Biochemist: A loop proline, with a nanobody's aromatic side chains gathered around it, marks this site on the LexA repressor from an unclassified Ferrovum.

The target sequence is: MKSLFRFYTLAKELESQAPYQDIDSVGKEILYMIGNARQHNQMISVSDILRQQDLASPATLHARLKHLREAGFIEILPGEDNRFKFLKPSQITLDYFNQLTKYLKKSAQIN

The starting nanobody is: EVQLVESGGGLVQAGGSLRLSCVASGIIDDDIAHAWYRQPPGNERDWVATIWEDYKNIADSVKGRFTVSRDNAKNTLYLQMNSLEPEDTATYYCWDGQEEIWGQGTLVTVSS

This is the structural model for those sequences.
């Protein structure tokens, strides 16, 4: 359990710093969904996010997508409609995932 | 600062083909999303095509007739337009997703 809590401590410290401190839990879940889809060579659309009603209302999800876009964490690729407007993680988001990966590896190392 | 310049527009008969170019003053690479839009006379700007990495998406109204591509070495985006119809008459604009900027446009007129 030490490795898990070391990781959580490092991750929370990262998330408390600029530019990540302004992303709430809904915003982070959206970023994780985008990153996870990308790891499976899949694109995730605006409509895919708005259907995640277990996470938040469609209005809240839309507002968080707008915030993430305006803050530079994602880009919304142009398309016919929300089913074909796909979400691209920006470099700031990729840097966040890469730093978490480094923390995970560091926390798992054995003396 | 990135600037976009479209070219290749002109007058063409229905059934003809044109290739539009968009030259960027900055670096074009696969990680930057780009798009083509068009604005028919007296109408709003409509999305036409998007390109990012290997992903390409084309509007349903022109699917099968238009293709989008890029040449990173030349900092140039292309829109190949085949089987042109009078309804394709518009000013065509290039869009950069990183800076969220537009070019000045190139006019395509398709005559009967």
């Amino acid at each position: 359990m030490k490795s898990l809590f070391r990781f959580y401590t490092l991750a929370k410290e990262l998330e408390s710093q600029a530019p990540y401190q302004d992303i709430d839990s809904v915003g982070k879940e959206i970023l994780y969904m985008i990153g996870n889809a990308r790891q499976h060579n899949q694109m995730i659309s605006v409509s895919d996010i708005l259907r995640q009603q277990d996470l938040a209302s469609p209005a809240t999800l839309h507002a968080r997508l707008k915030h993430l876009r305006e803050a530079g964490f994602i880009e919304i690729l142009p398309g016919e409609d929300n089913r074909f407007k796909f979400l691209k993680p920006s470099q700031i988001t990729l840097d966040y995932f890469n730093q978490l990966t480094k923390y995970l590896k560091k926390s798992a190392q054995i003396n | 600062e990135v600037q976009l310049v479209e070219s290749g527009g002109g007058l063409v008969q229905a059934g003809g083909s044109l290739r539009l170019s968009c030259v960027a003053s900055g670096i074009i690479d696969d990680d930057i999303a780009h798009a083509w839009y068009r604005q028919p006379p007296g109408n709003e700007r409509d999305w036409v095509a998007t390109i990012w990495e290997d992903y390409k998406n084309i509007a349903d109204s022109v699917k099968g007739r238009f293709t989008v591509s890029r040449d990173n070495a030349k900092n140039t985006l292309y829109l190949q337009m085949n089987s042109l119809e009078p309804e394709d008459t518009a000013t065509y604009y290039c869009w950069d997703g990183q800076e969220e900027i537009w070019g000045q446009g190139t006019l395509v007129t398709v005559s009967s």

Structural biologist: Every structure and binding effect we discuss is computed, and none is measured. Numbering runs sequentially along each chain, with no antibody scheme, making that proline the target's P78.

Biochemist: Take G97L/Q98D in the binder's CDR3. G97 grazes target E75, and Q98 has no regular partner. What happens?

Structural biologist: The mutant underperforms the start in silico. It has no reliably predicted binding position, so contacts cannot explain why. The start remains the working design.

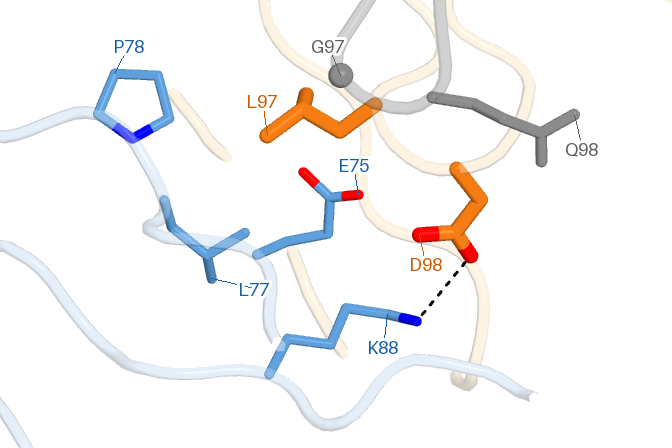
G97L/Q98D near target E75, L77 and K88, with old side chains gray, new ones orange and target residues blue. Dashes in these pictures mark polar contacts in a single prediction; the discussion ignores those that don't recur across predictions.

Biochemist: What about Y55V/G97S? Y55, in CDR2, rests against target M43, L77 and F86, while G97 skims target E75.

Structural biologist: That pair is expected to hurt. Its placement is uncertain, but valine may be too short to cover the hydrophobic patch beneath the tyrosine ring.

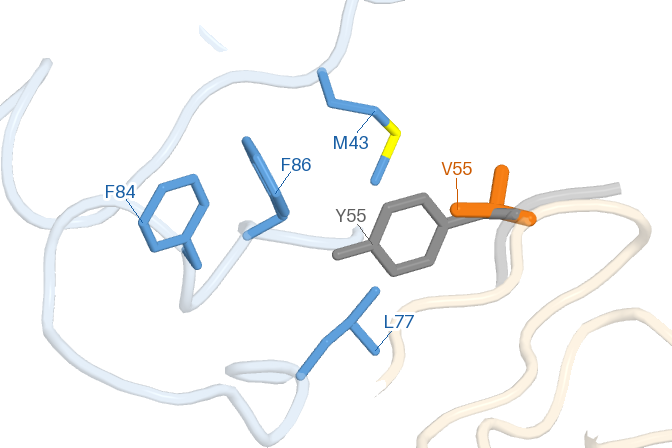
Y55V laid onto the earlier design's pose, with target M43, L77 and F86.

Biochemist: Y55N/N57Y takes the ring off that patch and puts one at CDR2's N57, which brushes target G79 and F84. How does it compare?

Structural biologist: It scores below the working design, with no dependable geometry. Polar asparagine probably suits the patch poorly, and a nearby tyrosine apparently cannot compensate.

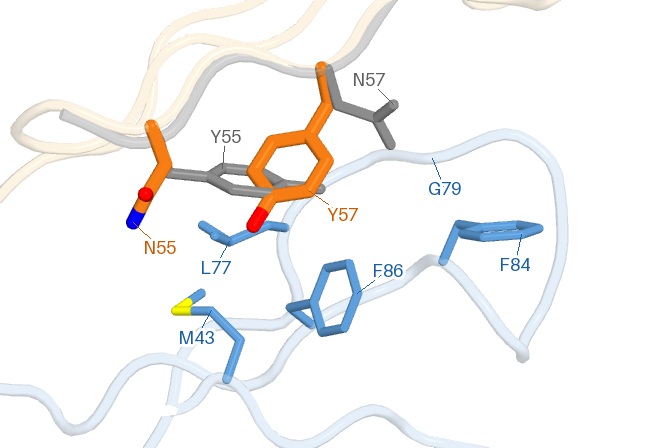
Y55N/N57Y laid onto the earlier pose, with target M43, L77, G79 and F86.

Biochemist: And W95Y/E100Y in CDR3? W95 lies against target P78, and E100 forms a salt bridge with target R69.

Structural biologist: The modelled interface deteriorates, and the new contacts are unclear. A smaller ring beside the proline or the loss of the charge pair could be responsible.

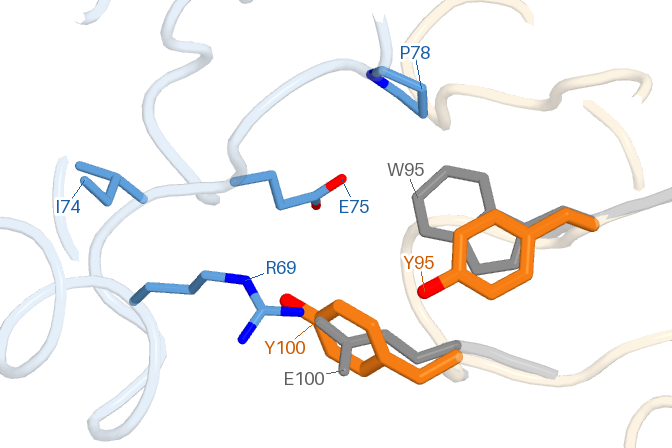
W95Y/E100Y overlaid on the earlier pose, with target R69, E75 and P78.

Biochemist: Suppose G97F/E100R replaces both the glycine beside target E75 and the glutamate paired with target R69.

Structural biologist: This underperforms in silico. No trustworthy arrangement emerges, though arginine could turn attraction into repulsion, and phenylalanine may crowd the loop.

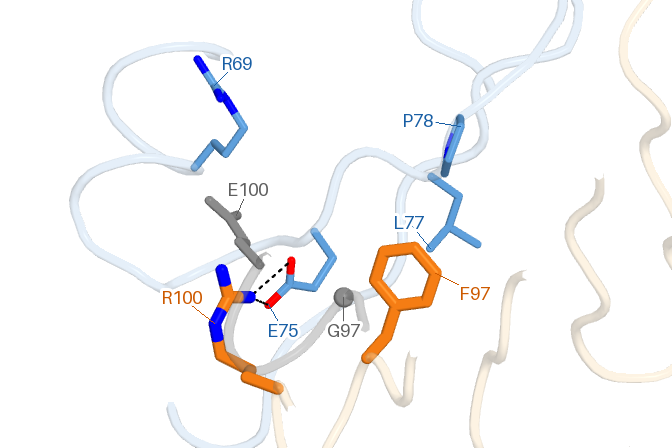
G97F/E100R with target R69, E75, L77 and P78.

Biochemist: What if that glycine change comes as D31N/G97F? D31, in CDR1, hydrogen-bonds through its backbone to target K88.

Structural biologist: The mutant scores below the working design and cannot be placed with confidence. Asparagine can make the same backbone bond, so the lost charge or the added ring are likelier causes.

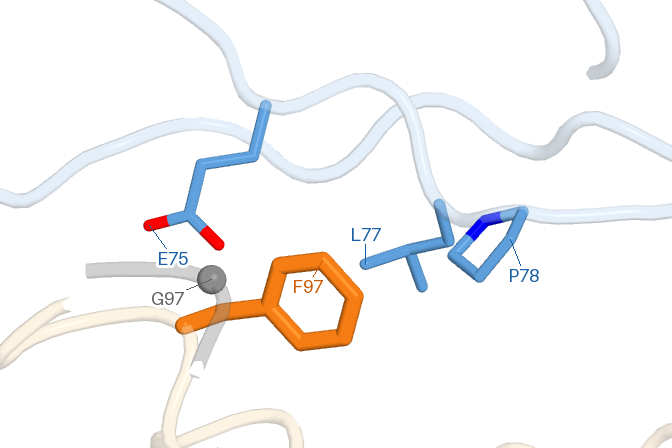
G97F with target E75, L77 and P78.

Biochemist: How about W52Y/Y55Q in CDR2? W52 nestles among target R38, M43, L77 and K88, and Y55 covers the adjoining hydrophobic patch.

Structural biologist: These changes are expected to hurt. The docking is unresolved, but both shrink the aromatic surface, plausibly leaving target M43 and L77 less well covered.

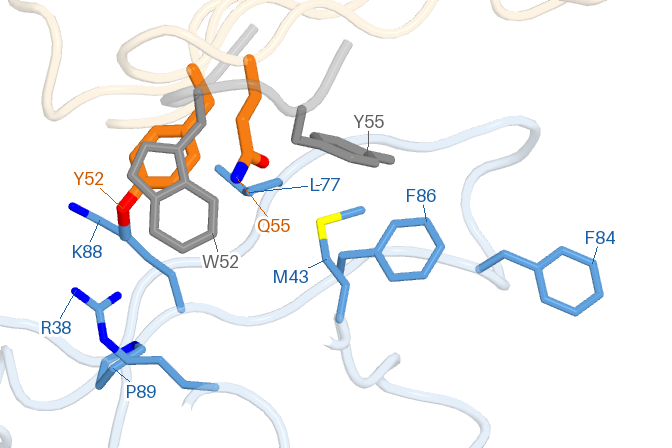
W52Y/Y55Q with target R38, M43, L77, F86 and K88.

Biochemist: Consider E53R/Q98D. E53, in CDR2, has a salt bridge to target R38, while Q98 holds no lasting contact.

Structural biologist: It outperforms the start by a wide margin in silico and becomes the working design. R53 lies along target R38, hydrogen-bonding to its backbone and to target N41. Binder D31 gains a salt bridge to target R38 and contact with target L94, while W52 reaches target P89.

Arginine's long chain and hydrogen-bond donors may outweigh the repulsion between neighboring positive charges. D98 merely sits near the like-charged target E75, which points toward R53 as the cause, but neither change is tested alone.

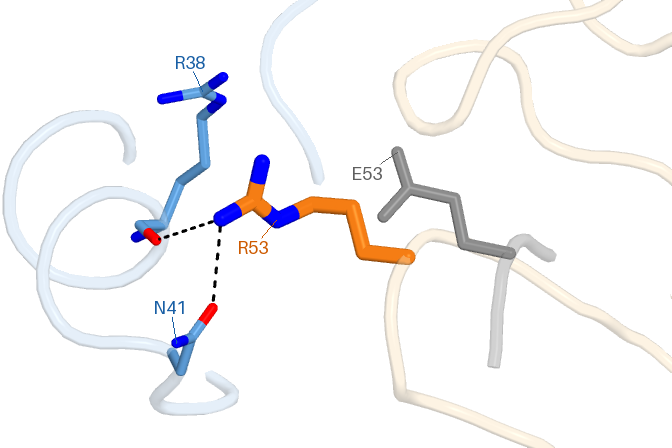
E53R with target R38 and N41.

Biochemist: From there, what does A35G/N57Y do? A35, in CDR1, touches target P78, and N57 just reaches target G79.

Structural biologist: The modelled interface deteriorates sharply, leaving no credible placement. Glycine removes the methyl group against the proline and may loosen the backbone, while tyrosine may be too bulky at 57.

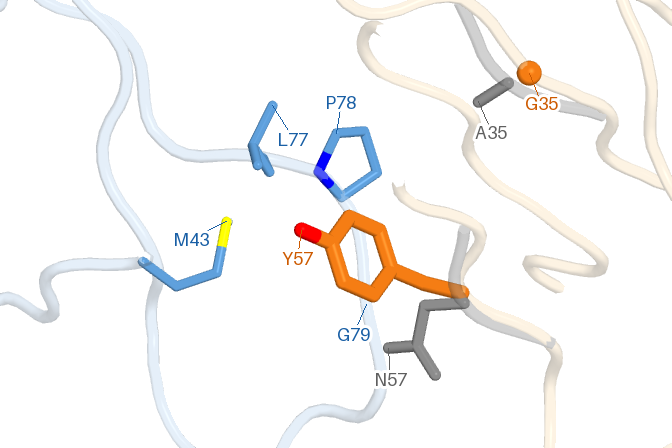
A35G/N57Y laid onto the earlier pose, with target L77, P78 and G79.

Biochemist: And Y55V/A59V? Y55 still covers target M43, L77 and F86, and A59, also in CDR2, grazes target E80.

Structural biologist: It scores below the working design. V59 meets target E80, but V55 leaves target L77 and F86, touching N41, Q42 and M43 there. Binder W52 loses target M43, and binder D60 loses its backbone bond to target E80. Valine seems unable to span the patch as a ring does.

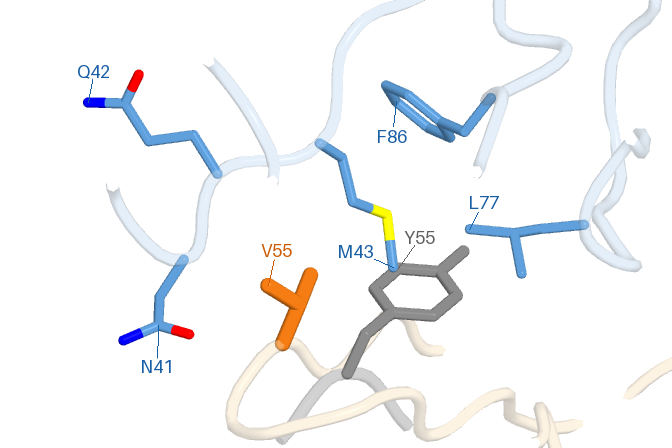
Y55V with target N41, Q42, M43, L77 and F86.

Biochemist: What of Y55F/N57S, changing that same tyrosine and the asparagine beside target G79?

Structural biologist: It comes out about level in silico, so the working design stands. F55 keeps target M43, L77 and F86, and S57 only skims target P78. That suggests the ring matters more than its hydroxyl.

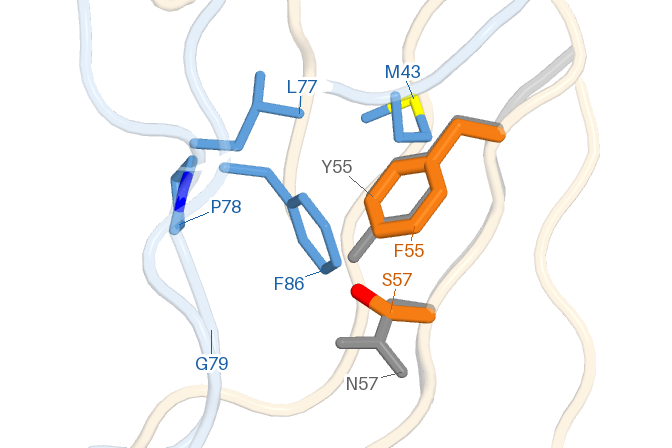
Y55F/N57S with target M43, L77, P78 and F86.

Biochemist: Now W52F/R53K. W52 contacts target R38, M43, L77, K88 and P89, while R53 bonds to the target's R38 backbone and N41.

Structural biologist: This is expected to hurt badly, and the resulting contacts are uncertain. Both changes look conservative, but phenylalanine is smaller than tryptophan, and lysine lacks arginine's flat, branched hydrogen-bonding group. Either difference could matter.

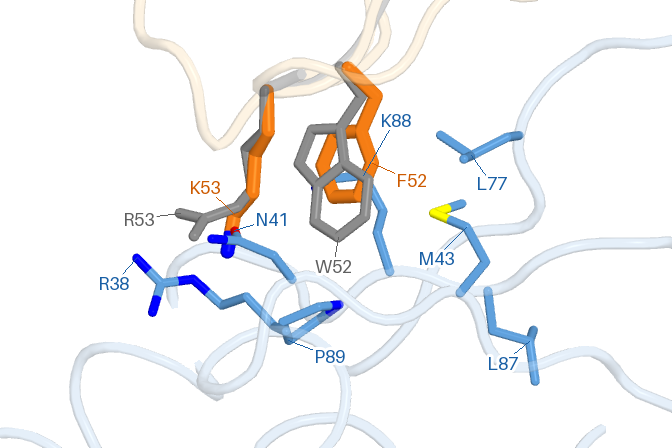
W52F/R53K overlaid on the earlier pose, with target R38, N41, M43, L77 and K88.

Biochemist: How does A35G/A59R fare? A35 sits against target P78, and A59 hardly reaches target E80.

Structural biologist: It scores far below the working design. G35 no longer holds the proline, and binder T50 loses its packing there too. R59 only brushes target E80, forming no salt bridge. Both mutants carrying A35G fall steeply, which implicates the missing methyl without isolating it.

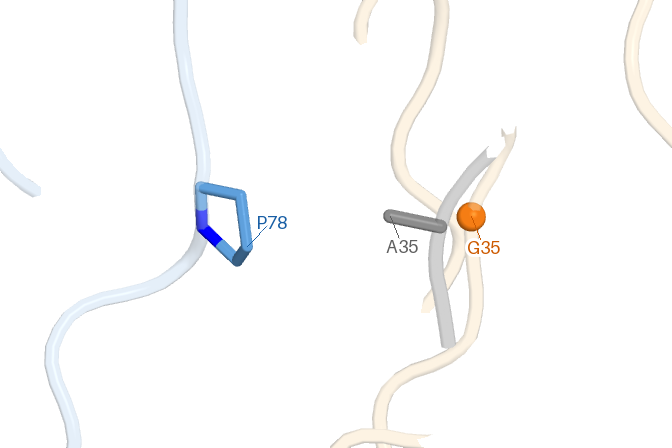
A35G with target P78.

Biochemist: What about N57D/G97F? The old residues make only glancing contact, with target G79 and E75 respectively.

Structural biologist: It underperforms severely in silico, without a reliable structure to explain it. Every mutant with F97 loses ground, so the ring may fit poorly, although another change always accompanies it.

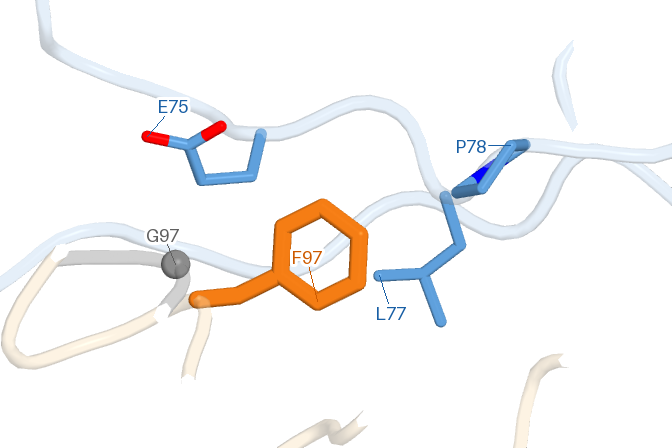
G97F beside target E75, L77 and P78.

Biochemist: And R53N/D98K? R53 engages target R38 and N41, while D98 lies near the negative charge of target E75.

Structural biologist: The modelled interface deteriorates. N53 scarcely reaches target N41, and K98 finds no stable partner. Removing both like-charge pairings apparently cannot repay the loss of arginine's packing and hydrogen bonds.

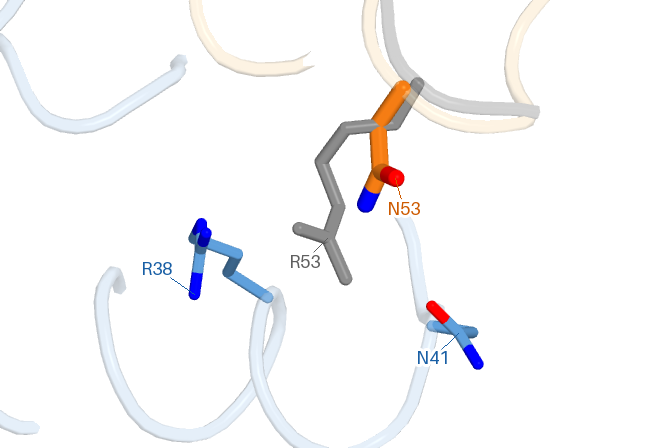
R53N with target R38 and N41.

Biochemist: Consider D31N/G97L. D31 has its salt bridge to target R38, backbone bond to target K88 and contact with target L94. G97 grazes target E75.

Structural biologist: The modelled interface improves, and both changes join the working design. N31 keeps the target K88 and L94 contacts, lies against target R38, and hydrogen-bonds to it and to the target's P89 backbone. Binder D30 takes over the salt bridge. L97 settles against target E75 and L77, and D98 trades its like-charge neighbor for a salt bridge with target K88, though W95 loses target P78.

The amide can donate hydrogen bonds and leucine adds nonpolar surface, so both may contribute. Each also appears in a losing mutant lacking R53, which suggests that context matters.

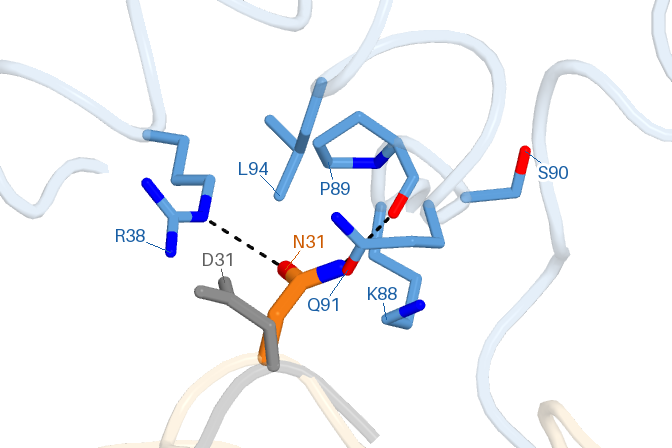
D31N with target R38, K88, P89 and L94.

Biochemist: Which design comes out best overall?

Structural biologist: D31N/E53R/G97L/Q98D, which scores far above the start and has a confidently predicted interface.

Its sequence is: EVQLVESGGGLVQAGGSLRLSCVASGIIDDNIAHAWYRQPPGNERDWVATIWRDYKNIADSVKGRFTVSRDNAKNTLYLQMNSLEPEDTATYYCWDLDEEIWGQGTLVTVSS

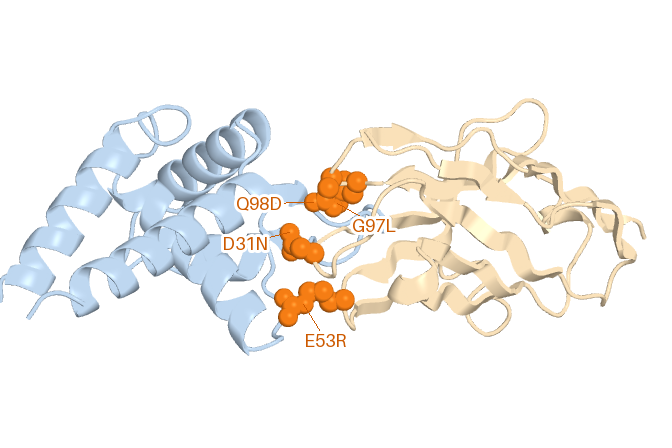
The whole final complex, with the target pale blue, the binder pale orange and side chains that differ from the start as orange spheres.

Biochemist: So what does this target want from a binder?

Structural biologist: The predictions favor aromatic cover over target M43, L77 and F86, with tryptophan at binder position 52 and tyrosine or phenylalanine at 55. They favor a close fit around target P78 from binder A35, T50 and framework W47. Around the target's helical R38, they prefer arginine at 53 and asparagine at 31, with binder D30 supplying the opposite charge. In that setting, leucine at 97 and aspartate at 98 suit the target strands bearing L77 and K88.

They argue against glycine at 35, nonaromatic residues at 55, phenylalanine at 97, and shrinking W52 or R53. Since every change comes paired with another, each single-position preference remains an inference.